# Helices on a Charged, Greasy Groove: Designing Against a Bacterial Repressor

Some protein surfaces ask for two things at once. This one offers a strip of proline, leucine and isoleucine that wants greasy partners, fringed by arginines and lysines that want negative ones, with a single glutamate among them. A small helical binder must satisfy both without letting either get in the other's way.

## The site and the starting design

The target is a transcriptional repressor from the bacterium Desulfomonile tiedjei, and the binder is an 82-residue minibinder. Every structure here is a computed model, and every verdict on binding is derived from how its modelled interface scores; nothing has been measured.

Target sequence: MAHNEDQFRQEKIAAFRQVCKQYGIKVTPQRLEIFLEVVRSNNHPTAEDVFELVRKKLPTISLDTVYRTLSTLAECGLVAKVYIIQDRTRFDPNVAHHHHLVCVRCKAIADFQWPELDEVPLPPCVETWGRADAKHLQVLGVCAKCLGQREGATQEPHLKR

Starting binder sequence: SEKIKELKKLYLEFMKNEKFIKYVLEVYGDDEEEIDKFMNLLDLSDEEIKDLFGFVLDVKLIFAAYFGVSDDLERRLKKLAQ

The binder meets the target mainly through helices 2 and 4, with helix 3 close to the target's Lys26. The starting design is the first reference; a variant replaces it only if it is predicted to bind better.

## The end of helix 2 and the face of helix 4

What happens if two greasy binder residues become charged, Val27→Arg near the end of helix 2 and Leu61→Glu on helix 4? Predicted binding is reduced, and the reference stays. Val27 packs against the target's Leu32, while Leu61 only grazes Lys57 and Pro59. The variant's own contacts are not modelled reliably. Charge probably suits Leu32 poorly, but the pair cannot be separated here.

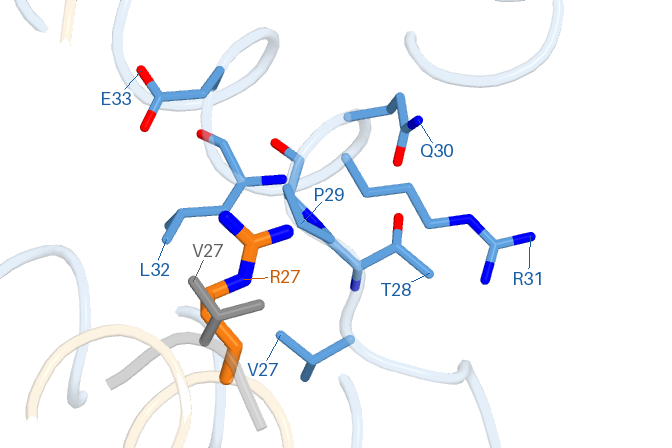
Val27→Arg, laid onto the earlier design's pose, with the old side chain in gray, the new one in orange and target residues including Pro29 and Leu32 in blue. Each close-up shows one of several predicted models, with close polar atoms joined by dashes; a bond that most other predictions lack is treated as absent in the text.

Next door, can a greasy side chain do the work of an acid, with Glu26→Ile? The variant is predicted to bind worse and is set aside. Glu26 forms a salt bridge with the target's Arg9, hydrogen-bonds to Gln10 and rests on Ile13. Isoleucine could still touch Ile13, but it has no charge to offer Arg9, which is the likely cost.

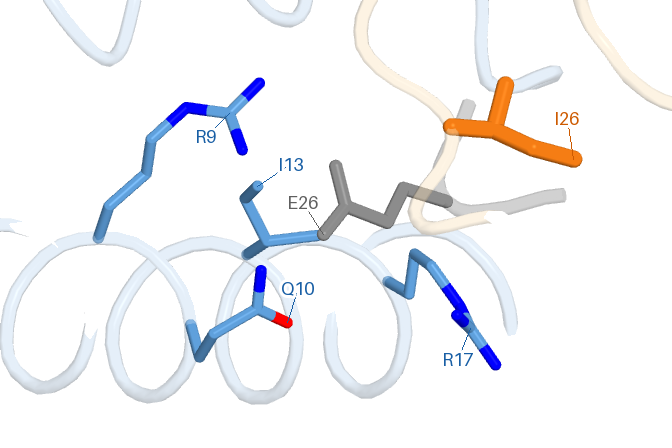
Glu26→Ile, laid onto the earlier design's pose, near the target's Arg9, Gln10, Ile13 and Arg17.

Farther along helix 4, Tyr66 hydrogen-bonds to the target's Glu33 and Arg40. Would a positive charge serve better there, with Tyr66→Lys? Predicted binding is reduced, so tyrosine remains. Lysine might pair with Glu33, but it also brings a positive charge towards Arg40, a plausible reason for the loss. The new contacts themselves are uncertain.

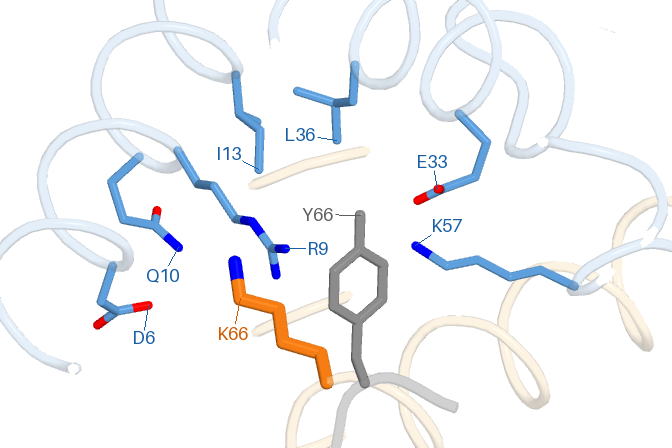
Tyr66→Lys beside the target's Arg9, Glu33 and Lys57.

What if Ser45→Pro, in the loop between helices 3 and 4, is combined with Phe55→Gln on helix 4? Predicted binding is improved, and this variant becomes the reference. Position 45 has no steady target contact before or after. Position 55 packs on the target's Pro29 both as phenylalanine and as glutamine. Elsewhere, Leu61 now packs on Leu58 and Tyr66 on Arg9, which may help, but the credit cannot be divided between the two mutations.

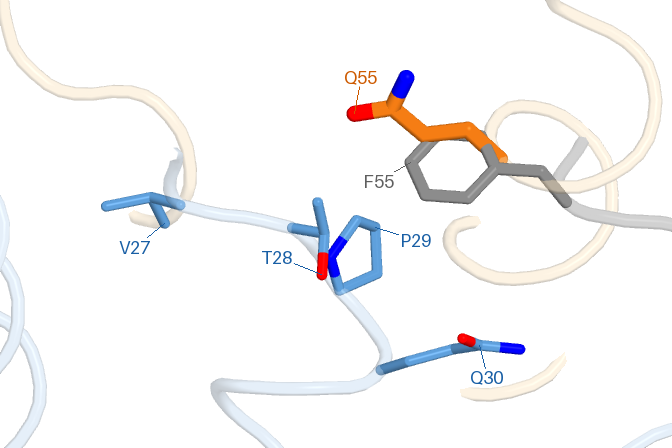
Phe55→Gln against the target's Val27, Thr28, Pro29 and Gln30.

## Helix 3 at Lys26, and the end of helix 4

Glu34, on helix 3, forms a salt bridge with the target's Lys26. Can an aromatic ring take its place, with Glu34→Phe? This variant is predicted to bind far worse, and the reference keeps its glutamate. Phenylalanine cannot form that salt bridge, which probably accounts for at least part of the drop, though its own placement is unclear.

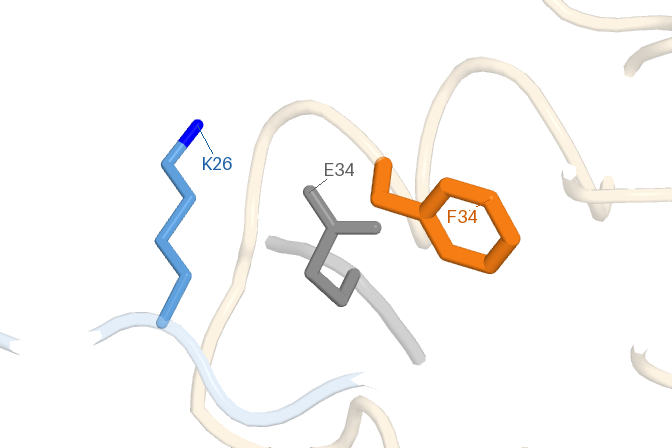
Glu34→Phe beside the target's Lys26.

And if the charge at this position is reversed, with Glu34→Arg, while Phe67→Leu trims a ring on helix 4? Predicted binding falls by a large margin, and neither mutation is kept. Arginine would face Lys26 with a like charge, a likely problem. Phe67 packs on the target's Arg9, and leucine is smaller and not aromatic. No variant tests either change alone, so the blame stays shared.

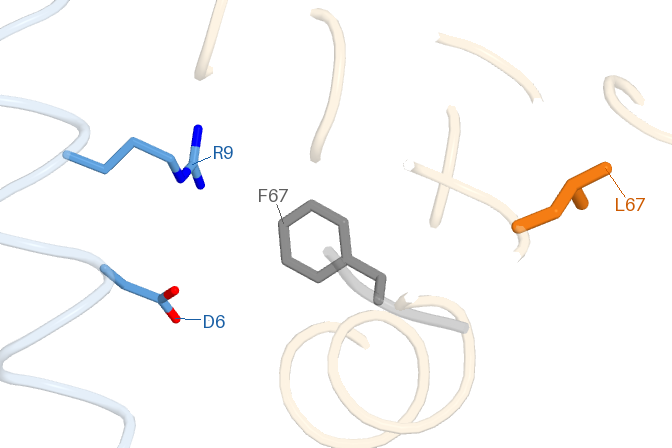
Phe67→Leu, laid onto the earlier design's pose, near the target's Asp6 and Arg9.

Does Tyr66→Lys fare differently on the new reference, where Tyr66 also touches Arg9 and Lys57? Predicted binding is again reduced, and tyrosine stays. This time the contacts are clearer: lysine forms a salt bridge with the target's Glu33 and packs on Lys57, but sits near the like charges of Arg9 and Arg40. That repulsion, plus the lost hydrogen bonds, may outweigh the one new attraction.

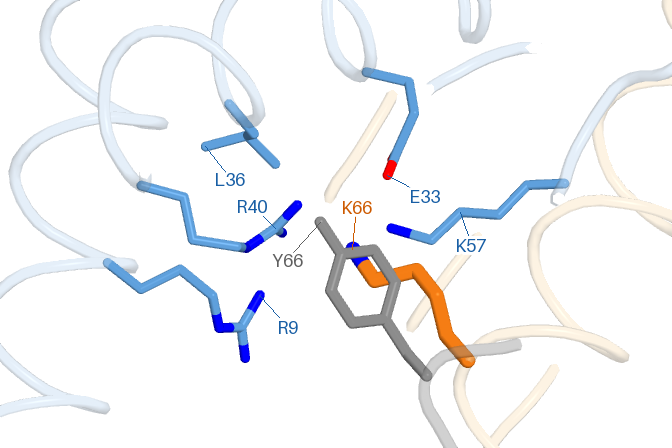
Tyr66→Lys among the target's Arg9, Glu33, Arg40 and Lys57.

How finely is the greasy face of helix 4 tuned? One variant shortens a side chain with Ile62→Val and enlarges another with Ala65→Val. It is predicted to bind worse, so both originals remain. Ile62 packs on the target's Pro29, Glu33 and Leu58, and Ala65 on Lys57. A less filled contact at 62 or crowding at 65 could each explain the result; the model does not settle which.

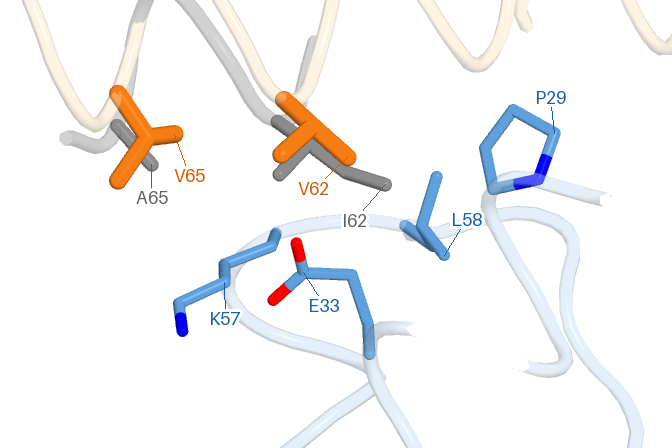
Ile62→Val and Ala65→Val facing the target's Pro29, Glu33, Lys57 and Leu58.

## Helix 2 over Pro29 and Leu32

If Val27 makes a greasy contact with the target's Leu32, does a much bigger greasy side chain make a better one, with Val27→Trp? Predicted binding is reduced, and valine holds its place. Tryptophan is greasy enough, so size is the likelier difficulty, although its position is not confidently modelled.

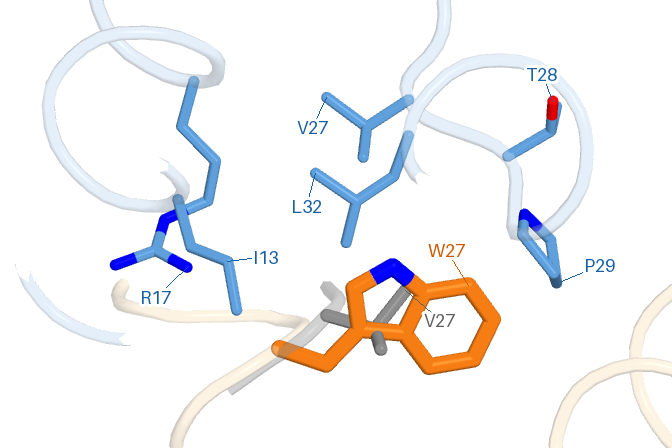
Val27→Trp near the target's Ile13, Pro29 and Leu32.

Its neighbour Tyr28 packs on the target's Pro29. Is any greasy side chain enough there, as in Tyr28→Leu? Not according to the model: the variant is predicted to bind worse and is not carried forward. Aromatic rings often pack well against proline, and leucine gives that up, a reasonable inference given that the new contacts are unresolved.

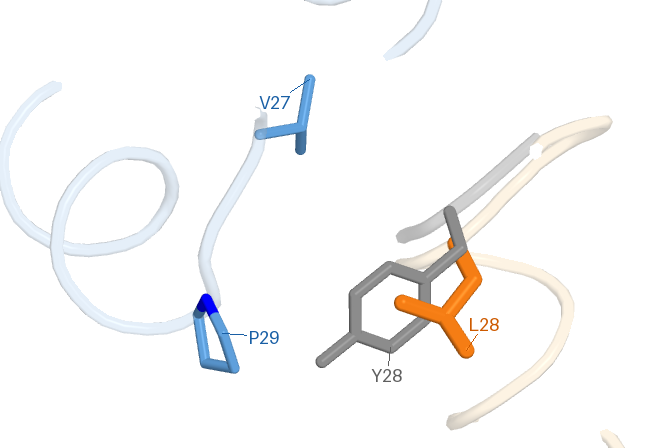
Tyr28→Leu beside the target's Val27 and Pro29.

## The middle of helix 4

Leu61 now packs on the target's Leu58. What does Leu61→Glu do by itself? Predicted binding is reduced, and leucine is retained. Swapping a greasy side chain for a charged one probably sacrifices the contact with Leu58, even with Lys57 in the neighbourhood.

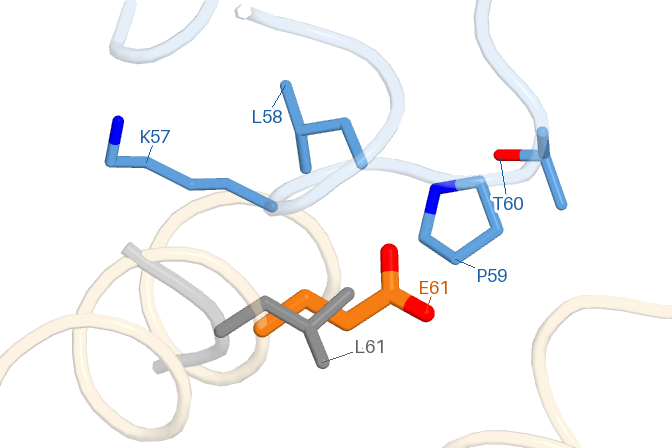
Leu61→Glu near the target's Lys57, Leu58 and Pro59.

Val59 packs on the target's Pro29. Does it need its full size, or will Val59→Ala do? Predicted binding is greatly improved, and the alanine variant becomes the reference. Alanine still touches Pro29, Val27 now reaches Pro29 as well, and Gln55 gains Thr28. Against that, Asp58 loses a hydrogen bond to Gln30 and Tyr66 its packing on Arg9. A smaller side chain may let its neighbours settle closer, but the contacts alone do not explain so large a gain.

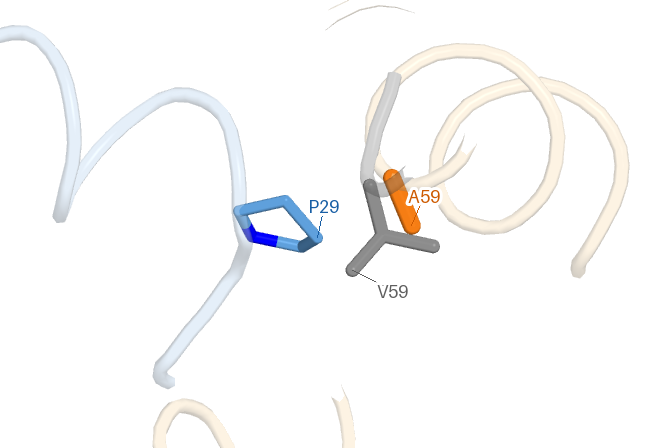
Val59→Ala over the target's Pro29.

Could broader, more flexible greasy contacts help, with Ile62→Phe and Tyr66→Met together? The variant is predicted to bind far worse, and the reference is unchanged. Phenylalanine may be too bulky beside Pro29, Glu33 and Leu58, and methionine cannot replace tyrosine's hydrogen bonds to Glu33 and Arg40. Which matters more is unknown.

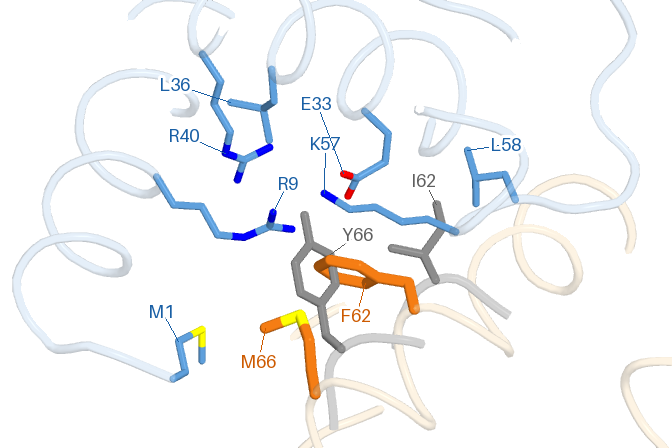
Ile62→Phe and Tyr66→Met near the target's Glu33, Arg40, Lys57 and Leu58.

Gln55 rests on the target's Thr28 and Pro29. Does a negative charge add anything, with Gln55→Glu? Predicted binding is improved, and glutamate joins the reference. It keeps both contacts and adds a salt bridge with Lys26, the probable source of the gain, while Tyr28 loses its packing on Pro29.

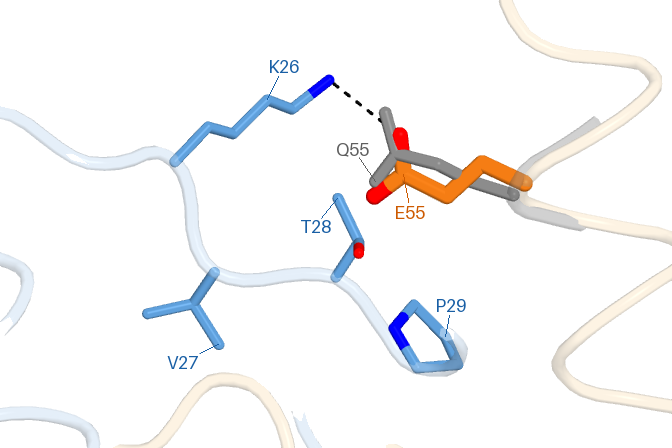
Gln55→Glu near the target's Lys26, Thr28 and Pro29.

## Helix 2 and its neighbours

Val27 now packs on the target's Pro29 and Leu32, while Glu34 has only a fleeting contact with Lys26. What follows from Val27→Leu with Glu34→Phe? Predicted binding drops sharply, and both mutations are dropped. Glu34→Phe also does badly alone on an earlier reference, so it is a suspect, but a lost salt bridge explains less now that the contact is so slight.

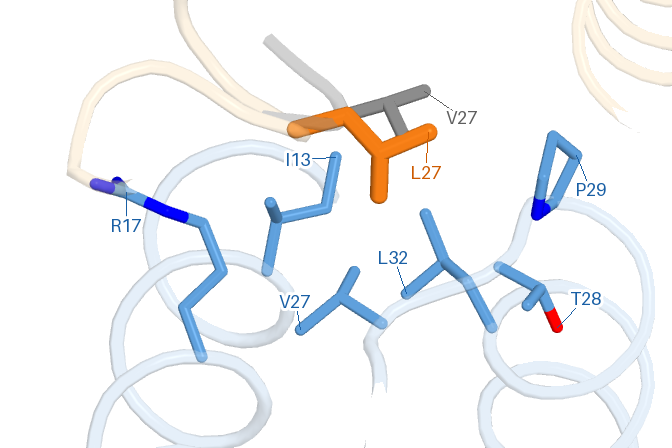
Val27→Leu near the target's Ile13, Pro29 and Leu32.

What if Val27→Leu is paired instead with Gly29→Gln, in the loop just after helix 2? This variant, too, is predicted to bind far worse, and the reference stands. Yet leucine still packs on Pro29 and Leu32, and Gln29 gains a hydrogen bond to the target's Arg17. The one recorded loss is Glu26's packing on Ile13, which hardly explains a fall this large. Glycine allows backbone shapes that glutamine does not, so strain in the loop is possible.

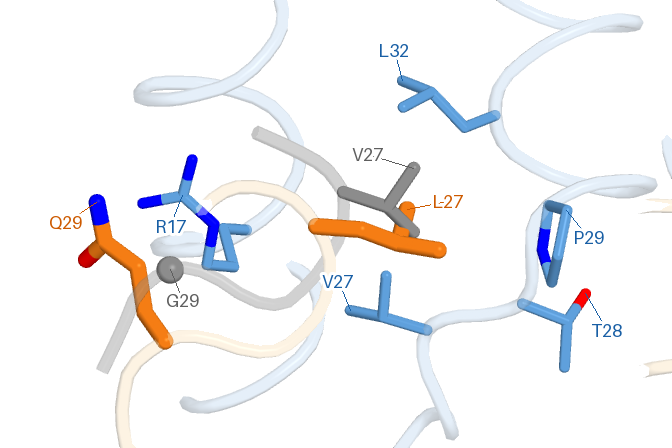
Val27→Leu and Gly29→Gln near the target's Arg17, Pro29 and Leu32.

The overall best is therefore the reference carrying Ser45→Pro, Phe55→Glu (reached through glutamine) and Val59→Ala. It is predicted to bind far better than the starting design, with a confidently modelled interface.

Final binder sequence: SEKIKELKKLYLEFMKNEKFIKYVLEVYGDDEEEIDKFMNLLDLPDEEIKDLFGEVLDAKLIFAAYFGVSDDLERRLKKLAQ

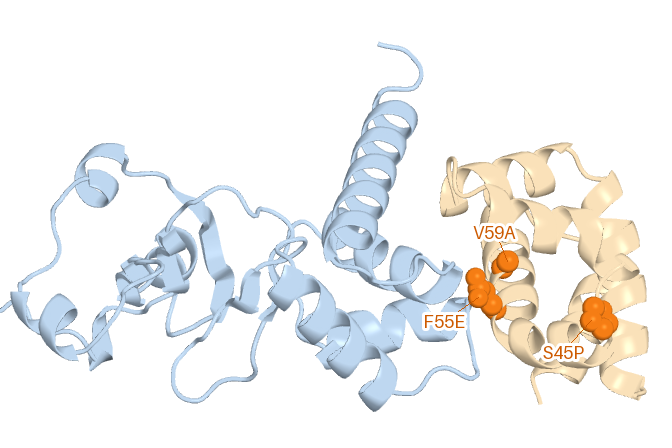
The whole final complex, with the target in pale blue, the binder in pale orange and the side chains that differ from the start as orange spheres.

## What this target wants from a binder

The predictions favor acids facing the target's positive fringe. Glu26 serves Arg9 and Gln10, and Glu55 serves Lys26 while still touching Thr28 and Pro29. Glu34 is best left alone, although its contact with Lys26 fades as the design changes.

Against the greasy strip, fit seems to matter more than bulk. Position 27 favors valine: tryptophan does worse alone, while arginine and leucine do worse only in company. Position 28 favors tyrosine over leucine, position 59 favors small alanine, and position 61 favors leucine over glutamate. Ile62 and Ala65 look well sized, but they were changed only in pairs, so that lesson is tentative.

Tyr66 earns its place with hydrogen bonds to Glu33 and Arg40, and lysine does worse there on two references. The things to avoid are added positive charge near the arginines and lysines, charge in place of leucine at 61, and oversized side chains over Pro29 and Leu32. The separate effects of Pro45, Gly29 and Phe67 remain open.